# Antibody Fv design against Methanothrix eS24

The target is small ribosomal subunit protein eS24 from Methanothrix.

Target sequence: MDIEIVSERENPLLKRREIVLKVIHGEGPTPTRKSVVERLAAIKDSKPGLVVVRKMNSLFGRRESIAHARIYESEERMRQVENPHIVKRNVFTEQKEAS

Starting Fv, with VH and VL each numbered sequentially: VH: EVQLVESGGGLVQPGGSLRLSCAASGFTFTGSDMHWVRQAPGKGLEWVASINAYDGGTSYADSVKGRFTISADTSKNTAYLQMNSLRAEDTAVYYCARSEASSDDDDFFKEQIFDYWGQGTLVTVSS VL: DIQMTQSPSSLSASVGDRVTITCRASQSTFFSVAWYQQKPGKAPKLLIYSDDKLYSGVPSRFSGSRSGTDFTLTISSLQPEDFATYYCQQALPFSATFGQGTKVEIK

Here is the predicted structure of the unmutated complex.
Amino acid sequence: MDIEIVSERENPLLKRREIVLKVIHGEGPTPTRKSVVERLAAIKDSKPGLVVVRKMNSLFGRRESIAHARIYESEERMRQVENPHIVKRNVFTEQKEAS
Amino acid sequence: EVQLVESGGGLVQPGGSLRLSCAASGFTFTGSDMHWVRQAPGKGLEWVASINAYDGGTSYADSVKGRFTISADTSKNTAYLQMNSLRAEDTAVYYCARSEASSDDDDFFKEQIFDYWGQGTLVTVSS
Amino acid sequence: DIQMTQSPSSLSASVGDRVTITCRASQSTFFSVAWYQQKPGKAPKLLIYSDDKLYSGVPSRFSGSRSGTDFTLTISSLQPEDFATYYCQQALPFSATFGQGTKVEIK
Repeated sequence: MDIEIVSERENPLLKRREIVLKVIHGEGPTPTRKSVVERLAAIKDSKPGLVVVRKMNSLFGRRESIAHARIYESEERMRQVENPHIVKRNVFTEQKEAS
Repeated sequence: EVQLVESGGGLVQPGGSLRLSCAASGFTFTGSDMHWVRQAPGKGLEWVASINAYDGGTSYADSVKGRFTISADTSKNTAYLQMNSLRAEDTAVYYCARSEASSDDDDFFKEQIFDYWGQGTLVTVSS
Repeated sequence: DIQMTQSPSSLSASVGDRVTITCRASQSTFFSVAWYQQKPGKAPKLLIYSDDKLYSGVPSRFSGSRSGTDFTLTISSLQPEDFATYYCQQALPFSATFGQGTKVEIK
């Protein structure tokens, strides 16, 4: 699985980076949201716990997807801004351990 | 009626700076994204920078990153482009443009479609 | 990055002709295309958005379509006021990519 950044912007009010990316599936299984989070965090020199993938749409008939993601400056800011259900979905295992 | 009026263009030497302004009226400024799009003489359109007027989110073309800064002043309904370290290839007419930023879906980042444009202001970078 | 390549780069046509301008994306894309008209010395004007939707106030002789990576602007019956340069734009979040333009000259 490879990813390609399509576009991005800095958001100073919400203290996050906002990213649109293409996910190139390759020959393996369809990438999971978690695998995209981990790969994007590595590429952006961030932590998976600060990355939220809100939306992934597959391109019909292609092994590619478009993902809309956010990378926060801190976990505190992420929890202040993001919907709790989305945070749990993206980092559920880590959040369960922290609570 | 929507109006976008650019100002601040002129002649500048390489390495110099200019600040462009785009005064907006006739719409809810904080419900919009504001953009700069440039056109070199005899050439096509090139997107330069965008800002969301409410949250201050910014994006830049690779050709201007680190040199140009887009900003907005909601009290004046005005967007700005601070251009530093200007080069000859920055010579162009600079248009201010608007897109609707409103969305029912916070999961999506809206595609940029430029429905209103200003008249443009000429920036000439020459020795 | 997706490149948008317009063809032809210029054309000459008579009033009443059907004119077709094509914009090709370098790869398949989820994102839509918009079309703009620009007359000499003037700002661009939006004609078509979301591939095929006519912007308010634009004459119905303009239409847009998409087939795979090919996006097409059609003028069904060219009028004297349609002398202009036309640009396609891939509509991206946070960014935009324009084709290089097509100049339409009226004979």

All structures, and all gains, losses and ties in binding, are computed rather than measured.

## VH D104S + VL L92Q

VH D104 in CDR-H3 has no steady target contact, and VL L92 in CDR-L3 grazes target V6. The variant is predicted to bind better than the start and becomes the running best. VH S104 makes a backbone hydrogen bond with target R70, VL Q92 brushes target V6 and S7, and VH F109 gains packing against target V20. A better-seated CDR-H3 may be responsible, though neither mutation is tested alone.

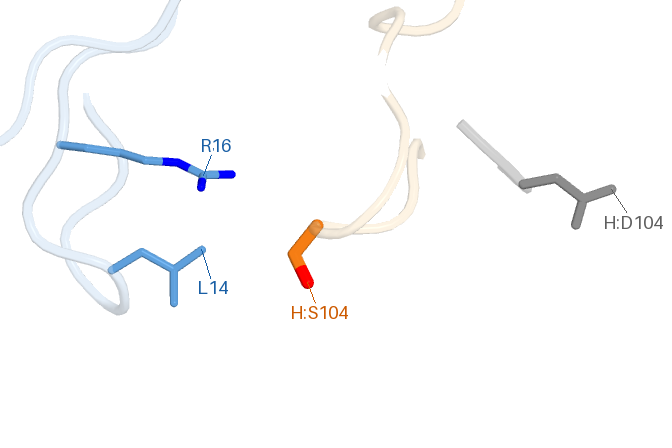
VH D104S near target L14 and R16, with the old binder overlaid on the new pose (old side chain gray, new orange, target blue). In every panel, a dashed line is a polar contact in that particular model; some don't hold up in repeat predictions, and the text doesn't count them.

## VH D107E + VL S28R

VH D107 forms a salt bridge with target R54 and rests against target K55, while VL S28 in CDR-L1 hydrogen-bonds to target R62. This pair is predicted to bind worse and is dropped. VH E107 keeps the packing but loses the salt bridge, and VL R28 puts a positive charge against target R62. Either change could explain the loss.

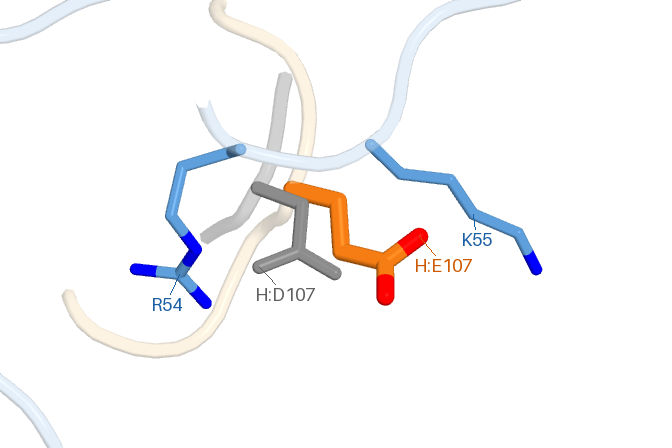
VH D107E beside target R54 and K55.

## VH F108N + VL F94S

VH F108 lies against target K55 and H68, and VL F94 covers target S7, E8, R9, E18 and V20. Predicted binding is far worse, so the running best stands. The variant cannot be placed reliably on the target, plausibly because small polar side chains cannot replace the packing of two rings.

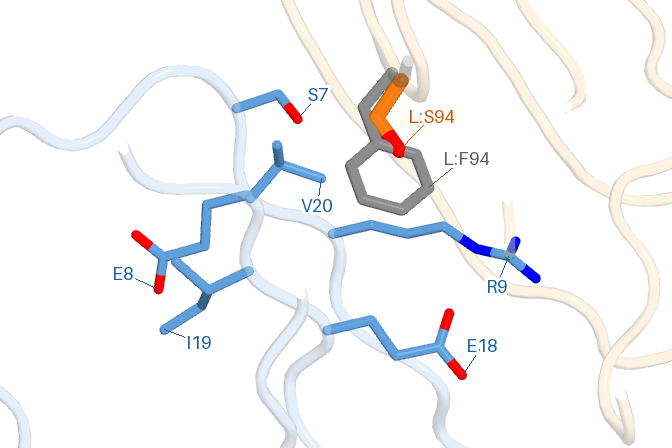
VL F94S among target S7, R9, E18 and V20.

## VH T58K + VL F94L

VH T58 in CDR-H2 lightly touches target R9 and E10, next to the patch under VL F94. The variant is predicted to bind far worse and is discarded. There is no dependable pose to inspect. Leucine may be a poor substitute for the flat ring, but the lysine could also be repelled by target R9.

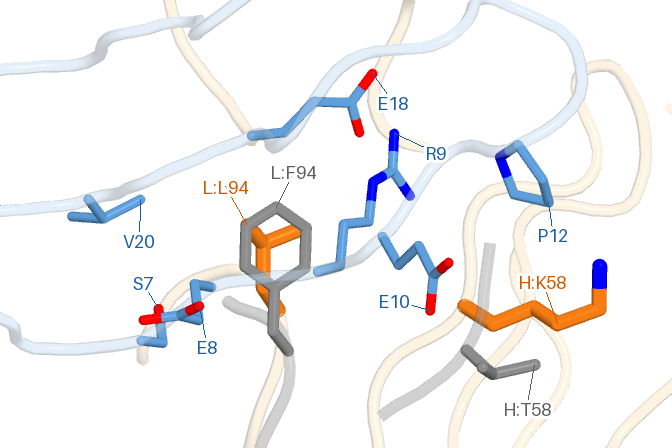
VL F94L and VH T58K with target R9, E10, E18 and V20.

## VH D33E + VH D105L + VH F109R

VH D33 grazes target R9, and VH D105 has a backbone hydrogen bond with target R54. VH F109 packs against target E18, V20 and H68, with a backbone hydrogen bond to the last. The combination is predicted to bind worse and is not kept. The first two positions retain their contacts, while VH R109 trades the ring's contacts for a salt bridge with target E18, close to positive target R9 and R16. Lost packing and repulsion probably outweigh the new bridge.

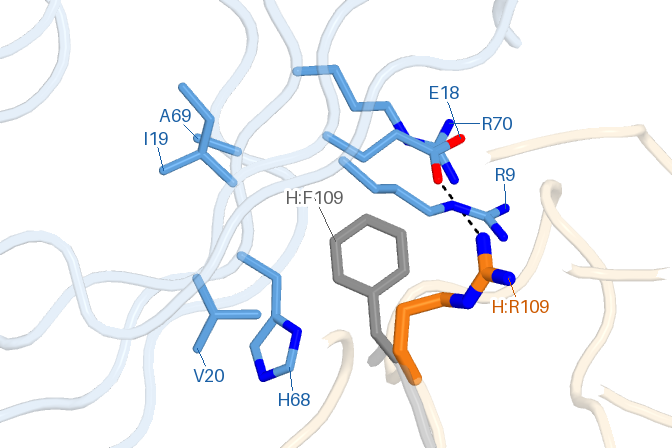
VH F109R near target R9, E18, V20 and H68.

## VH G57D + VL F30Y

VH G57 skims target R9 through P12, and VL F30 nestles among target K22, L59, E64, S65 and I66. With these mutations, the Fv is predicted to bind far worse, and neither is retained. No trustworthy pose emerges. Aspartate may crowd a spot where glycine needs little room, or the tyrosine hydroxyl may fit poorly.

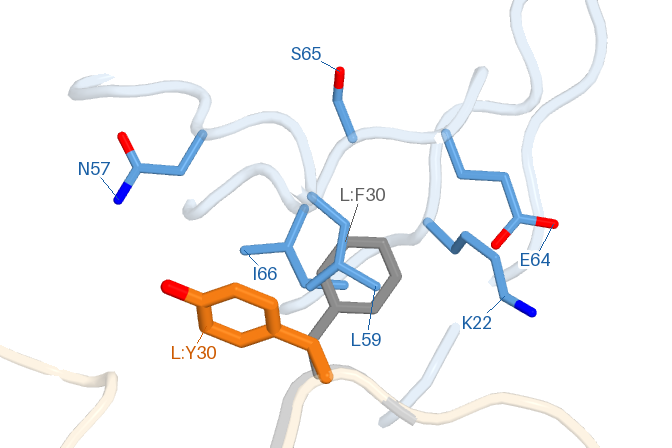
VL F30Y overlaid on the earlier pose, near target K22, L59 and I66.

## VH D55P + VH F108L + VL S95V

VH D55 forms a salt bridge with target R9, hydrogen-bonds to target N11 and packs against target N11 and L13, but sits near negative target E18. VH F108 contacts target K55 and H68, and VL S95 brushes target S7. The running best stays, as this variant is predicted to bind worse.

VH P55 touches only target L14, VH L108 keeps the ring's partners, and VL V95 packs against target S7. Although CDR-L3 gains other contacts, VH D105, D106 and D107 lose polar bonds to target R54 and R70. Losses across the two VH loops likely dominate.

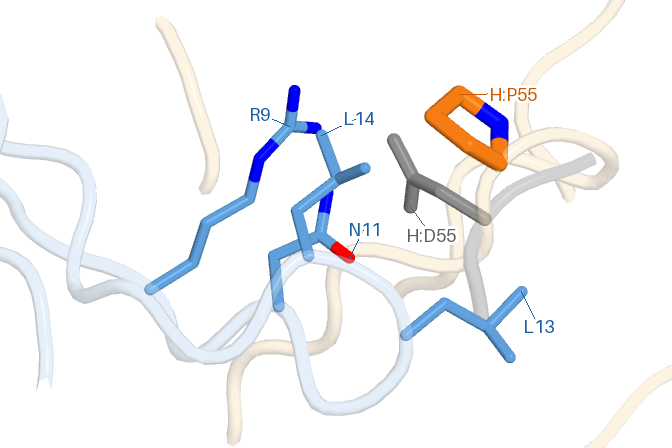
VH D55P with target R9, N11, L13 and L14.

## VH F109E + VL S28L

VH F109 sits on target E18, V20 and H68, and VL S28 hydrogen-bonds to target R62. The pair is predicted to bind worse and is set aside. VH E109 forms salt bridges with target R9 and R70 but approaches negative target E18, while VH D55 loses its own bridge to target R9. VL L28 merely packs against target R62. Again, charge pairing seems not to repay the loss of the ring.

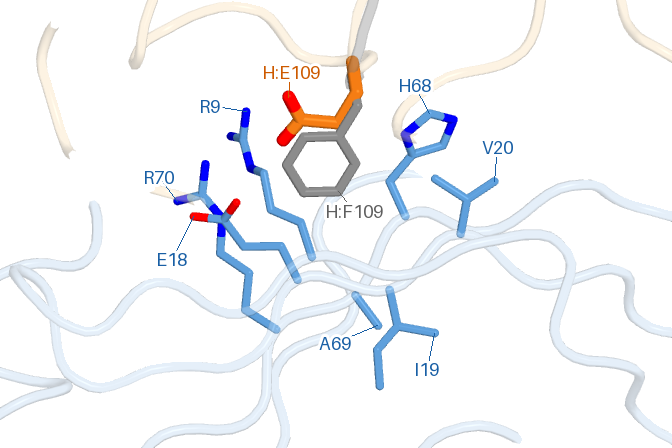
VH F109E near target R9, E18, H68 and R70.

## VH G57R + VL F94Y

VH G57 lies lightly along target R9 through P12, and VL F94 spans target S7 through R9, E18 and V20. The result is far worse predicted binding, leaving the running best unchanged. Without a reliable pose, the cause is uncertain: arginine may be too bulky, or the ring's site may not accept a hydroxyl.

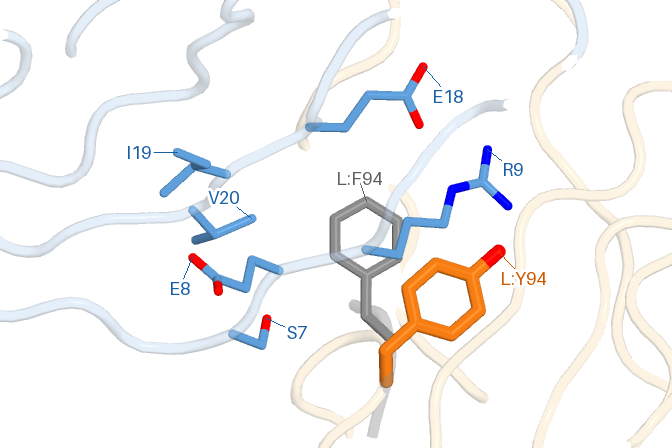
VL F94Y overlaid on the earlier pose, near target S7, R9, E18 and V20.

## VH G57T + VH D107W

These mutations replace the same glycine and the aspartate that pairs with target R54. The variant is predicted to bind far worse and is dropped. Its placement is unresolved. Branched threonine may crowd the target, and tryptophan adds bulk while removing a complementary charge.

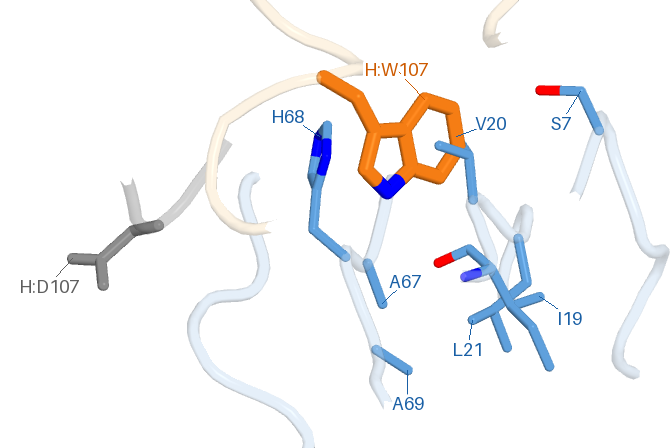
VH D107W overlaid on the earlier pose, near target I19, V20 and H68.

## VH D55Q + VH G57A + VL F30L

VH D55 bonds to target R9 and N11 near target E18, VH G57 grazes target R9 through P12, and VL F30 covers the patch around target L59 and I66. This variant is predicted to bind better, and all three mutations enter the running best.

VH Q55 keeps the contacts with target N11 and L13, VH A57 packs against target R9 and N11, and VL L30 contacts target N57, L59 and I66. Elsewhere, VH D33 takes over the salt bridge to target R9, VL S28 and F31 gain target K22 and H68 respectively, and VL F94 loses target V20. Relief of repulsion from target E18 and a snug methyl group are plausible reasons, but their effects cannot be separated.

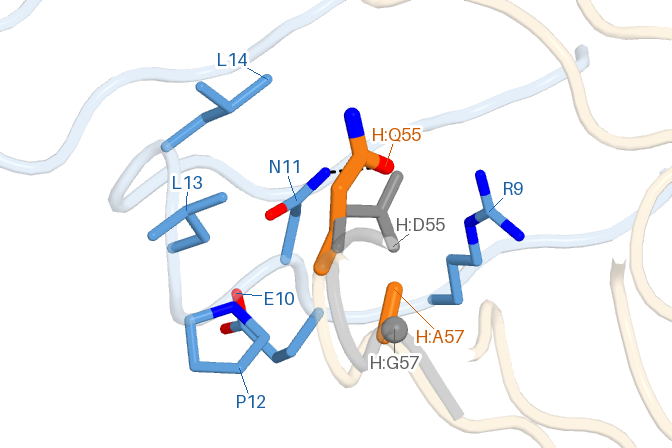
VH D55Q and VH G57A along target R9 through L14.

## VH F109I + VL S28R

VH F109 now rests on target E18 and H68, while VL S28 has a backbone hydrogen bond with target K22 and touches target R62. Predicted binding worsens, so neither mutation is kept. VL R28 preserves the serine's contacts, but VH I109 packs only against target H68 and loses the backbone hydrogen bond there. Contacts elsewhere shift both ways. Isoleucine's smaller footprint suggests that ring shape matters beyond hydrophobicity.

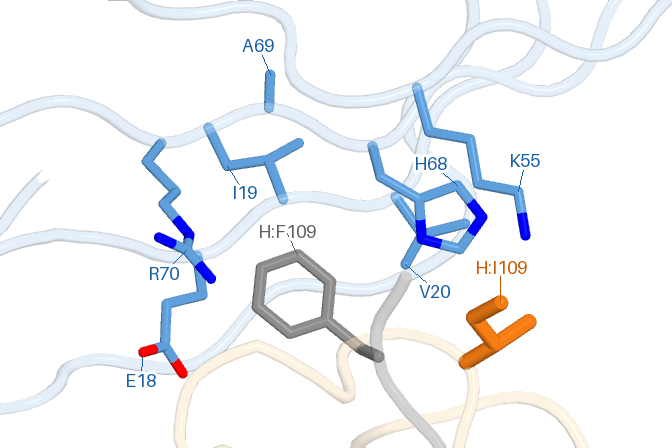
VH F109I near target E18, V20 and H68.

## VH Q55A + VH D105G

VH Q55 hydrogen-bonds to target N11 and packs against target N11 and L13, and VH D105 has a backbone hydrogen bond with target R54. The variant is predicted to bind about as well as the running best, which stays. VH A55 retains only target L13, and VH G105 keeps the backbone bond. Neither original side chain appears essential in this setting.

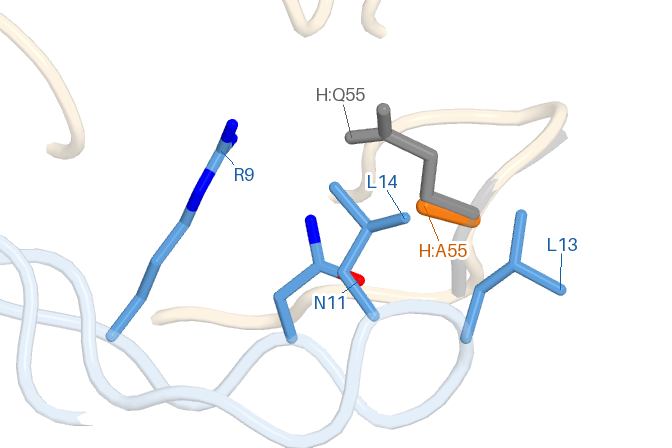
VH Q55A with target R9, N11, L13 and L14.

## VH Q55W + VH A57N + VL T29D

VH Q55 contacts target N11 and L13, VH A57 fits against target R9 and N11, and VL T29 just reaches target L59. The resulting Fv is predicted to bind far worse and is discarded. No pose is dependable, though crowding from two larger CDR-H2 side chains is a reasonable guess.

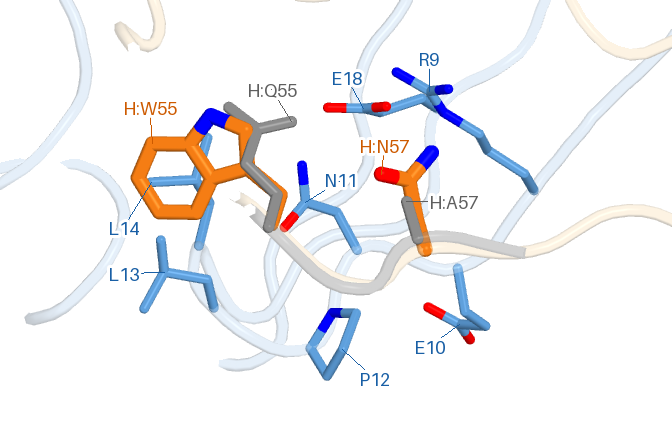
VH Q55W and VH A57N overlaid on the earlier pose, along target R9 through L14.

## VH G56M + VH A57H + VL P93N

VH G56 brushes target P12, and VH A57 meets target R9 and N11. VL P93 packs against target V20 and makes a backbone hydrogen bond with target S7. Binding is predicted to be far worse, and the running best holds. The complex cannot be modelled with confidence. Added bulk in CDR-H2 or loss of proline's rigidity in CDR-L3 could be responsible.

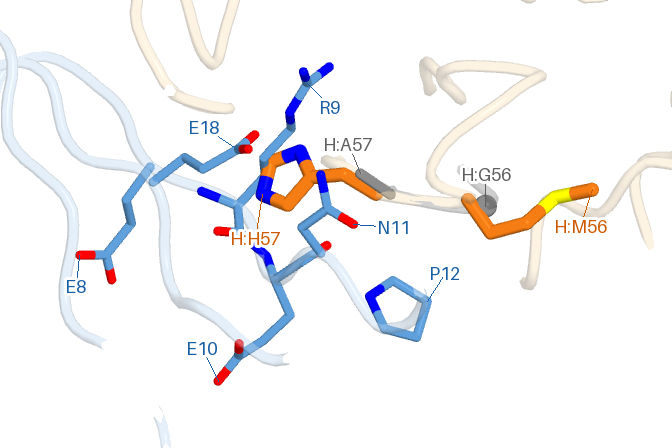
VH A57H and VH G56M overlaid on the earlier pose, along target E8 through P12.

## VH S102P + VL L30F

VH S102 has no stable target contact, and VL L30 touches target N57, L59 and I66. The variant is predicted to bind better and becomes the running best. The restored VL F30 spreads across target K22, L59, E64, S65 and I66. VH P102 still has no steady contact, but VH D105 gains a salt bridge with target R16 and a backbone hydrogen bond with target R70. Some contacts disappear, including the bridge from VH D33 to target R9. Broader aromatic packing, a stiffer CDR-H3 or both may explain the gain.

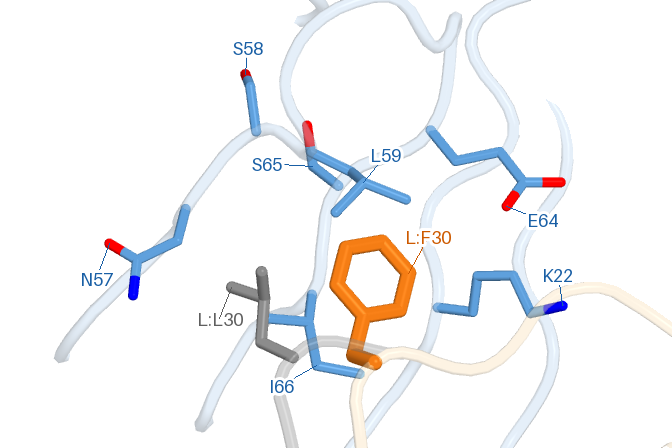
VL L30F among target K22, N57, L59, E64, S65 and I66.

## The final design

The best design carries VH D55Q + VH G57A + VH S102P + VH D104S + VL L92Q. It is predicted to bind far better than the start, with a confidently modelled interface.

Final sequence: VH: EVQLVESGGGLVQPGGSLRLSCAASGFTFTGSDMHWVRQAPGKGLEWVASINAYQGATSYADSVKGRFTISADTSKNTAYLQMNSLRAEDTAVYYCARSEAPSSDDDFFKEQIFDYWGQGTLVTVSS VL: DIQMTQSPSSLSASVGDRVTITCRASQSTFFSVAWYQQKPGKAPKLLIYSDDKLYSGVPSRFSGSRSGTDFTLTISSLQPEDFATYYCQQAQPFSATFGQGTKVEIK

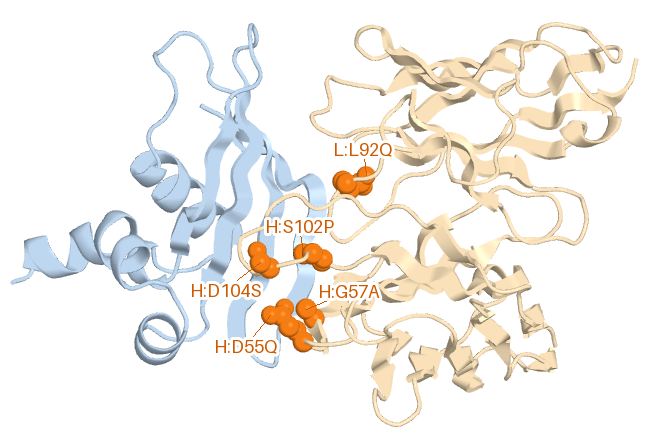
The final complex, with the target pale blue, the binder pale orange and side chains that differ from the start as orange spheres.

## What this target wants from a binder

The predictions favor phenylalanines across the target's strands. VL F94 covers target S7 through R9, E18 and V20, VL F30 and F31 gather around target I66, and VH F108 and F109 meet target K55 and H68. Every variant replacing VL F94 fares far worse, and every one replacing VH F109 fares worse, although all carry other mutations.

Beside target R9 through N11, the predictions favor a very small residue at VH 57: anything larger than alanine appears only in far worse variants. Neutral glutamine or alanine suits VH 55. Backbone hydrogen bonds from VH T58 to target E10 and from VL P93 to target S7 hold this edge.

Acidic CDR-H3 residues complement the basic patch, with VH D105 pairing with target R16, R54 and R70 and VH D106 with target R54, although glycine at VH 105 is tolerated in an earlier background. Small, polar VL S28 suits target K22, R62 and E64, and variants with arginine or leucine there fare worse. Above all, the predictions argue against crowding CDR-H2 or trading aromatic packing for new salt bridges.